Engineer: The target is a sulfurtransferase from Actinomycetota: MSPQRLHELLGDAPGEGSGAGSGRAADVLVVDIRPEHNRAAEGEIPGSVPVERIVLEWRLDPFGGFRLPGFTAATRVVVVCNEGYASSLAARDLRELGLPLATDLAGGFRGYAAAGLPVRQGPTDAVR

The starting design is a 72-residue minibinder: QLSDAEGVAILKNAEEFLAWLEKEGVDVSKSKRSLTAIYRRLKRMFKSEETRELAKRDIELLKEKFKEYENQ

Predicted complex (target, then binder):
């Protein structure tokens, strides 16, 4: 997924600002698997959920007993790493787990930030 | 820290990985799908010289993570 496409999707799912309330068009979950150090030094994509890499498949299993709330097997999960390589592998693993729309951010967080798109200061506490 | 030989044994297949977690006191019954997915990732990491030591660390940390959740 390109940085511009992700930014468009996140704009379609603003918090209280979305008047339409279409859950399908706004059904995106951005998962940031970067270490806390990188998120602290470089920032985070607004609305992203940091998840420790070691627990990713466990917390994102749509049929698992320890899954996160707020997503379904149909949710477009976008995995973010620093530069895009690790997240492409993680996205494939999540598709095999039962998230057919799971994908990665092309160029990772650094590509997103380099495109001049909005960045928040981190680190946000990660899902453990 | 796990040795390379211990890593080979633990990651022989998904069944051995789950059995090792059970031996270490982890209840795997509600997490078999996700632990099998984690096994596949750990196996790939272990096969690569660049990530082998990280895979061995992650095996130990994963055990601790599951025990933390059981104690909550």
């Amino acid at each position: 997924m390109s940085p511009q496409r992700l930014h468009e999707l996140l704009g379609d799912a603003p918090g209280e600002g979305s008047g339409a309330g279409s859950g399908r068009a706004a059904d995106v979950l951005v998962v940031d698997i970067r270490p806390e150090h990188n998120r602290a030094a470089e920032g985070e994509i607004p609305g992203s959920v940091p998840v420790e890499r070691i627990v990713l498949e466990w917390r994102l299993d749509p049929f698992g007993g320890f899954r996160l709330p707020g997503f379904t097997a149909a949710t477009r999960v976008v995995v973010v790493c620093n530069e895009g390589y690790a997240s492409s592998l993680a996205a494939r693993d999540l598709r095999e787990l039962g998230l057919p729309l799971a994908t990665d951010l092309a160029g990772g967080f650094r590509g997103y930030a380099a495109a001049g798109l909005p960045v928040r200061q981190g680190p946000t506490d990660a899902v453990r | 820290q796990l040795s390379d030989a211990e890593g080979v044994a633990i990651l022989k297949n998904a069944e051995e990985f789950l059995a090792w977690l059970e031996k270490e006191g982890v209840d795997v019954s509600k997490s078999k799908r996700s632990l099998t997915a984690i096994y596949r990732r750990l196996k790939r990491m272990f096969k690569s010289e660049e990530t082998r030591e990280l895979a061995k660390r992650d095996i130990e940390l994963l055990k601790e993570k599951f025990k933390e959740y059981e104690n909550q």

Where do they meet?

Analyst: Every structure and outcome here is a prediction, with no binding measurements behind it. Binder helices 3 and 4 cover a hydrophobic patch formed by target I54, V55, W58 and F66. Beside it lie the target's acidic E52, E57, D61, D93 and E96.

Engineer: The first step substitutes K65M and Y69M in binder helix 4. What happens?

Analyst: The pair is expected to reduce affinity relative to the parent, meaning the best design so far. M65 touches target E52 but cannot keep lysine's salt bridge. M69 still lies against target W58 and F66, but loses the packing and backbone hydrogen bond with R128. Either loss could matter.

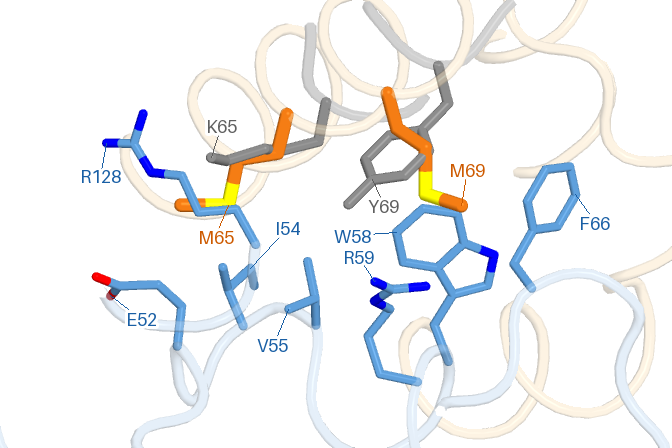
K65M and Y69M, with old side chains gray, new ones orange, and target residues including E52, W58 and R128 blue. Throughout, dashed lines are the polar contacts of just the one model drawn; the text follows the consensus of the predictions, so the two can differ.

Engineer: What about R33F and R41N, in helix 3?

Analyst: Expected affinity falls sharply. In the parent, R33 pairs with target D61, while R41 pairs with target E57 and hydrogen-bonds to the backbone of R53 and I54. The variant cannot be placed reliably, so its contacts are unknown.

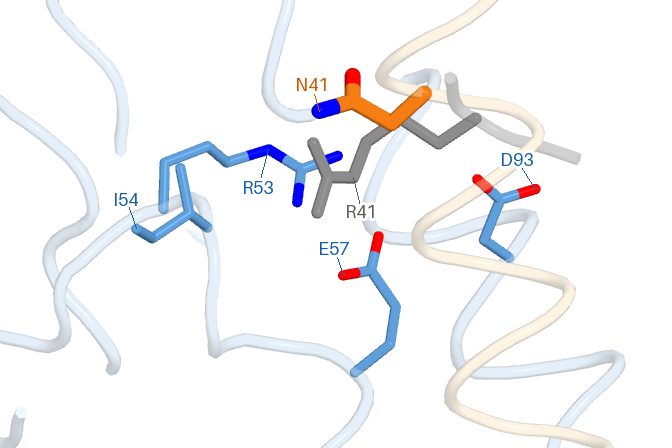
R41N beside target R53, I54, E57 and D93.

Engineer: And I38Q with K65Q?

Analyst: They are expected to reduce affinity greatly. Q38, in helix 3, hydrogen-bonds to target E57 and the I54 backbone, but binder R41 loses its bonds to both, suggesting competition. Q65 gives up the salt bridge to target E52 and only grazes I54 and V55.

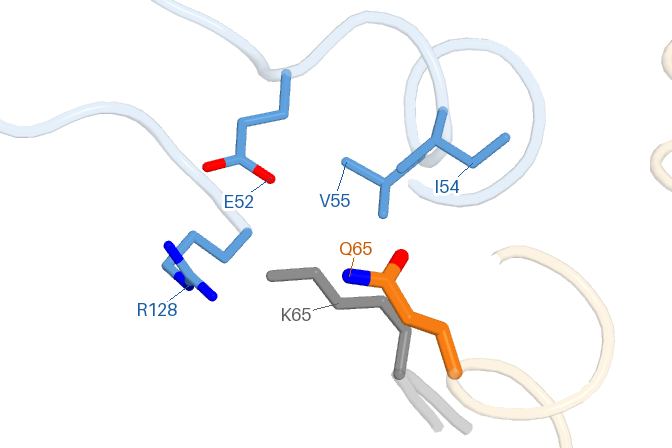
K65Q with target E52, I54, V55 and R128.

Engineer: How do R40M and R44V fare in helix 3?

Analyst: Predicted affinity is reduced. The salt bridges to target E96 and D93 disappear, and neither hydrophobic replacement finds a lasting contact. Binder Y69 also loses its hydrogen bond to target R128, so the cost may not be purely local.

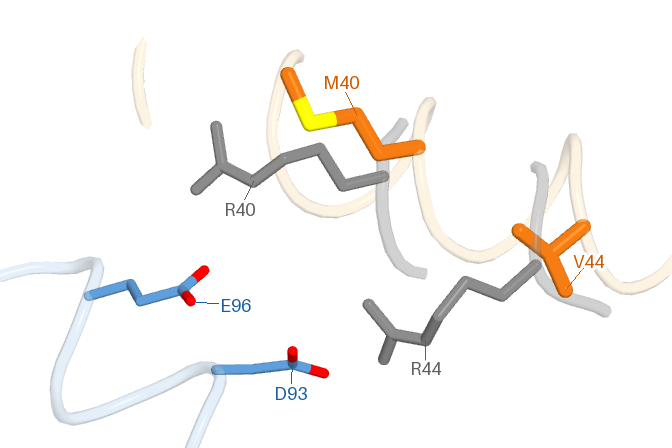
R40M and R44V with target D93 and E96.

Engineer: Suppose the binder takes R33I and F66L.

Analyst: That is expected to reduce affinity. I33 still rests on target L97, without arginine's hydrogen bond to that backbone or its salt bridge to D61. Binder L66, in helix 4, touches target W58 as phenylalanine did. The two effects cannot be separated.

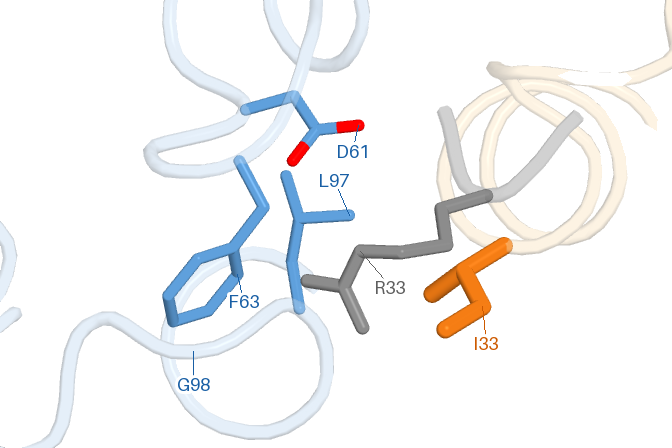
R33I near target D61 and L97.

Engineer: What do L61K and K65Y do in helix 4?

Analyst: They are expected to enhance affinity greatly, and this becomes the parent. K61 lies against target I54 as leucine did. Y65 trades a salt bridge for packing across target E52, V55, W58 and R128. A broad ring plausibly covers this surface better than lysine, methionine or glutamine, though its effect is not isolated. The gain comes despite binder R40 losing its bridge to target E96.

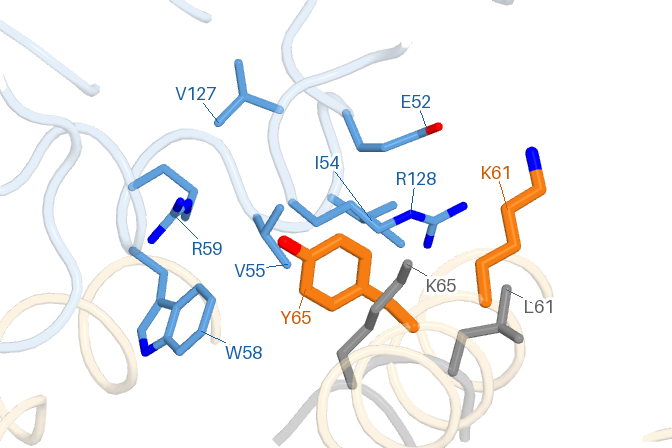
L61K and K65Y among target E52, I54, V55, W58 and R128.

Engineer: From there, what about reverting with K61L and adding F66G?

Analyst: Expected affinity is enhanced, and both carry forward. L61 keeps the contact with target I54. G66 hardly reaches target W58, but binder V26 and I38 now pack against that tryptophan, while binder Y65 leaves it. Binder S34 gains a hydrogen bond to target D61, and binder R44 loses its bridge to target D93. Removing the bulky ring may let the binder settle differently.

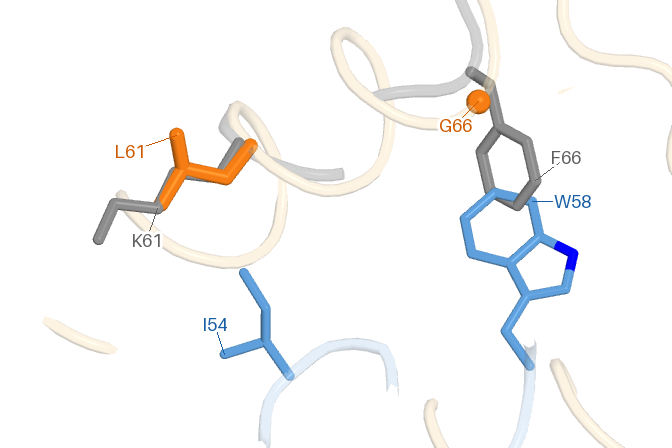
F66G and K61L with target I54 and W58, the old binder overlaid on the new pose.

Engineer: Next, D27N in a binder loop, with R41I?

Analyst: A large reduction in affinity is expected, and no dependable pose emerges. The parent's D27 only brushes target F66, whereas its R41 pairs with target E57. Putting a hydrophobic side chain beside that acid is the likelier cause.

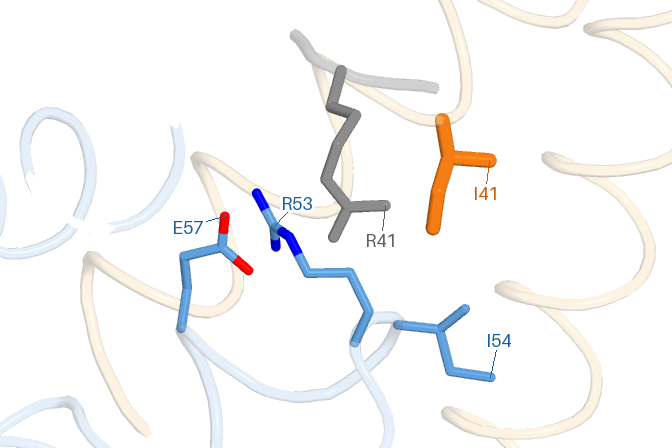
R41I overlaid on the earlier pose, with target R53, I54 and E57.

Engineer: And L42F in helix 3, with E68N in helix 4?

Analyst: This step is expected to enhance affinity and gives the new parent. The direct contacts explain little: F42 just reaches target I54, and N68 loses a marginal contact with target R128. The benefit may be indirect, since binder R41 now hydrogen-bonds to the target backbone at R53 and I54, and binder L62 meets target I54.

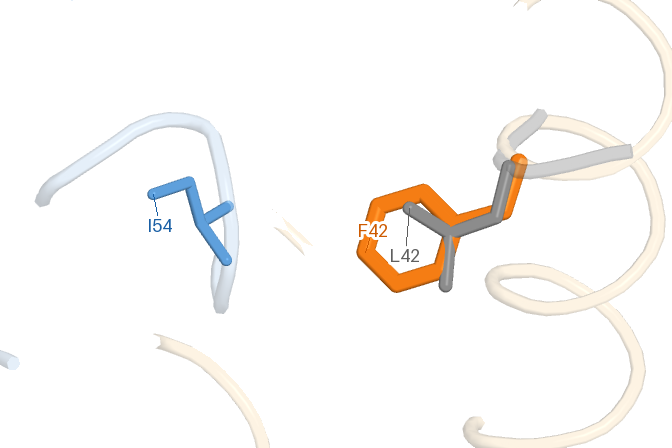
L42F beside target I54.

Engineer: What follows from S34L and L35K, in helix 3?

Analyst: Predicted affinity drops steeply, and the binder's placement is uncertain. Leucine cannot reproduce serine's hydrogen bond to target D61, and lysine puts a charge where binder L35 rests against target W58. Either could disrupt the fit.

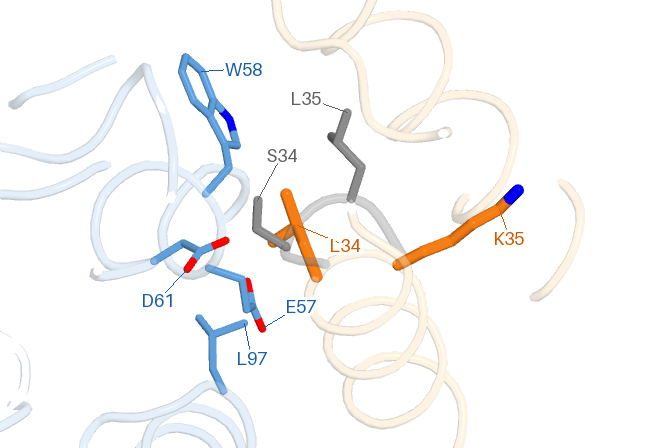
S34L and L35K with target E57, W58, D61 and L97.

Engineer: How about S34M with R41K?

Analyst: Together they are expected to reduce affinity greatly. M34 touches more of the target but loses the hydrogen bond to D61. K41 keeps the salt bridge to target E57 without arginine's backbone hydrogen bonds, and several binder loop contacts go too. Positive charge alone may be insufficient at binder position 41.

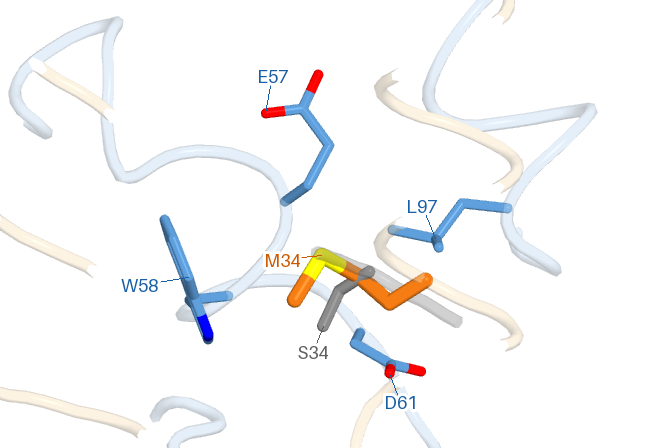
S34M among target E57, W58, D61 and L97.

Engineer: And R33E, with the loop substitution E49P?

Analyst: Expected affinity is essentially unchanged, so the parent stays. Binder position 49 has no stable target contact either way. E33 loses the salt bridge to target D61 and the hydrogen bond to L97, while binder S34 gains packing on that leucine. Arginine therefore looks dispensable here, which casts suspicion on the substitutions paired with R33F and R33I earlier.

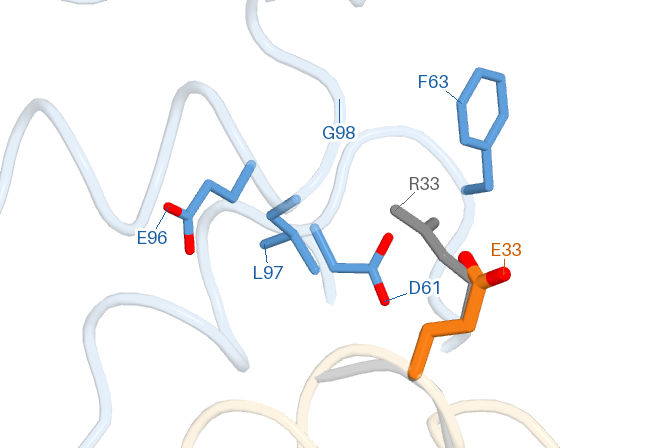
R33E near target D61, E96 and L97.

Engineer: What of D27I and Y69F?

Analyst: They are expected to reduce affinity. Both new side chains keep their predecessors' packing partners, so local contacts do not explain it. Elsewhere, binder S34 loses its hydrogen bond to target D61, which may contribute.

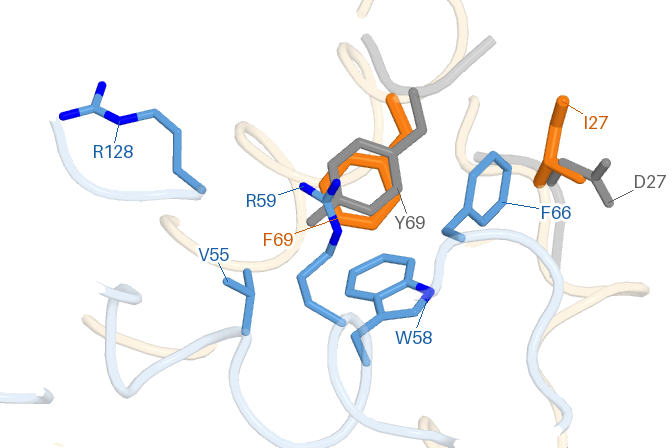
Y69F and D27I with target W58, R59, F66 and R128.

Engineer: Then R41Y with Y69Q?

Analyst: Affinity is predicted to be much reduced. Y41 retains packing on target R53 but neither the backbone hydrogen bonds nor the E57 salt bridge. Q69 touches only target F66, where tyrosine also spans W58, R59 and R128. Both helices appear to lose an anchor.

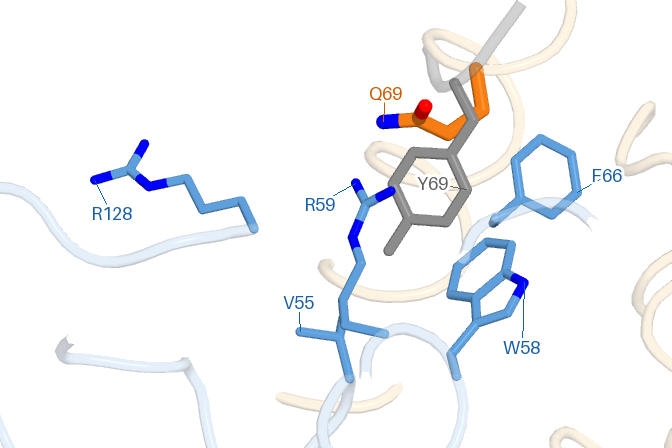
Y69Q with target W58, R59, F66 and R128.

Engineer: What happens with S31E, in the loop before helix 3, and Y69A?

Analyst: Expected affinity is greatly reduced. In the parent, S31 hydrogen-bonds to target W58 and binder Y69 packs against it. Neither replacement holds a target contact, the pose shifts, and the loop loses its contacts with target G65 and F66. Glutamate may fit poorly, and alanine is probably too short.

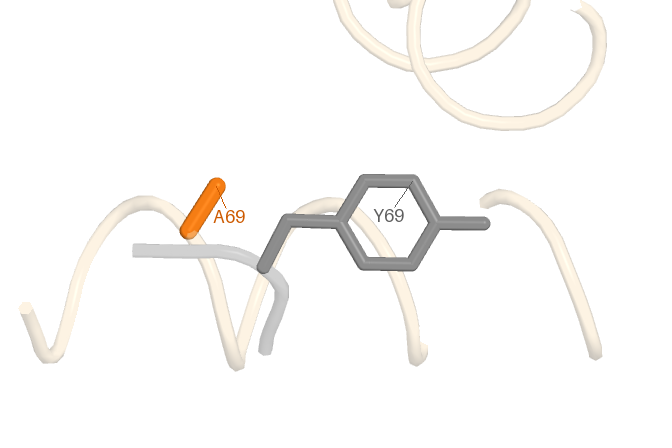
Y69A, with the old binder overlaid on the new pose and no target residue close enough to draw.

Engineer: And R33M with I38Y?

Analyst: These are expected to reduce affinity sharply. M33 keeps only packing on target L97. Y38 hydrogen-bonds to the target backbone at I54, E57 and W58, but binder R41 loses its own backbone bonds. As with glutamine, a polar group at binder position 38 may compete with that arginine.

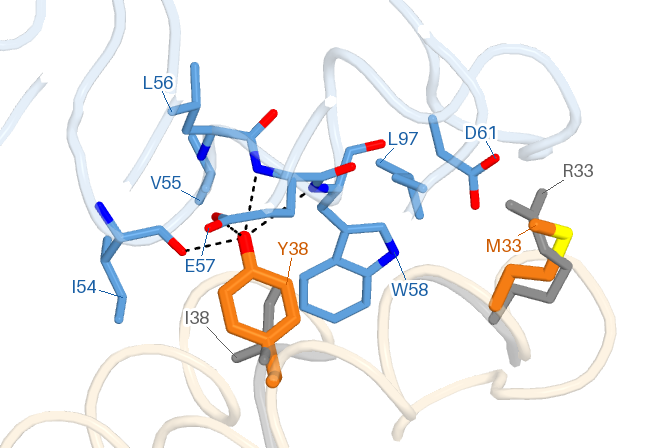
I38Y and R33M among target I54, E57, W58, D61 and L97.

Engineer: Which design comes out best overall?

Analyst: The one carrying L42F, K65Y, F66G and E68N. Its interface is confidently modelled, and its expected affinity is greatly enhanced over the start: QLSDAEGVAILKNAEEFLAWLEKEGVDVSKSKRSLTAIYRRFKRMFKSEETRELAKRDIELLKEYGKNYENQ

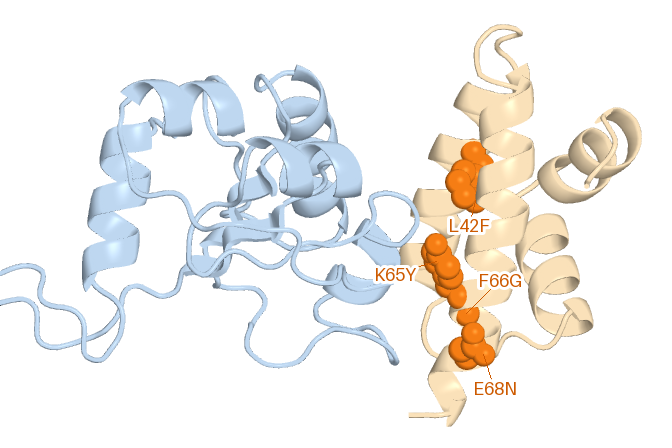
The final complex, with the target pale blue, the binder pale orange and side chains that differ from the start as orange spheres.

Engineer: So what does this target want from a binder?

Analyst: Substitutions come in pairs here, so individual roles are inferred. The predictions favor surrounding target W58 with hydrophobic binder residues V26, L35, I38 and L62, plus a hydrogen bond from binder S31, while binder L61 and L62 cover target I54. They favor tyrosines at binder positions 65 and 69, the first over target E52 and V55, the second over W58, R59 and F66, and both against R128. Glycine at binder position 66 and phenylalanine at 42 suit this arrangement.

On the polar side, they favor binder R41, which reaches both target E57 and the nearby backbone, and a small hydrogen-bond donor at binder position 34 facing target D61. The salt bridges from binder R33, R40 and R44 seem less important, although replacing the last two together is unfavorable. The predictions argue against replacing binder R41 or Y69, enlarging position 34, adding charge at 31 or 35, and placing polar groups at 38.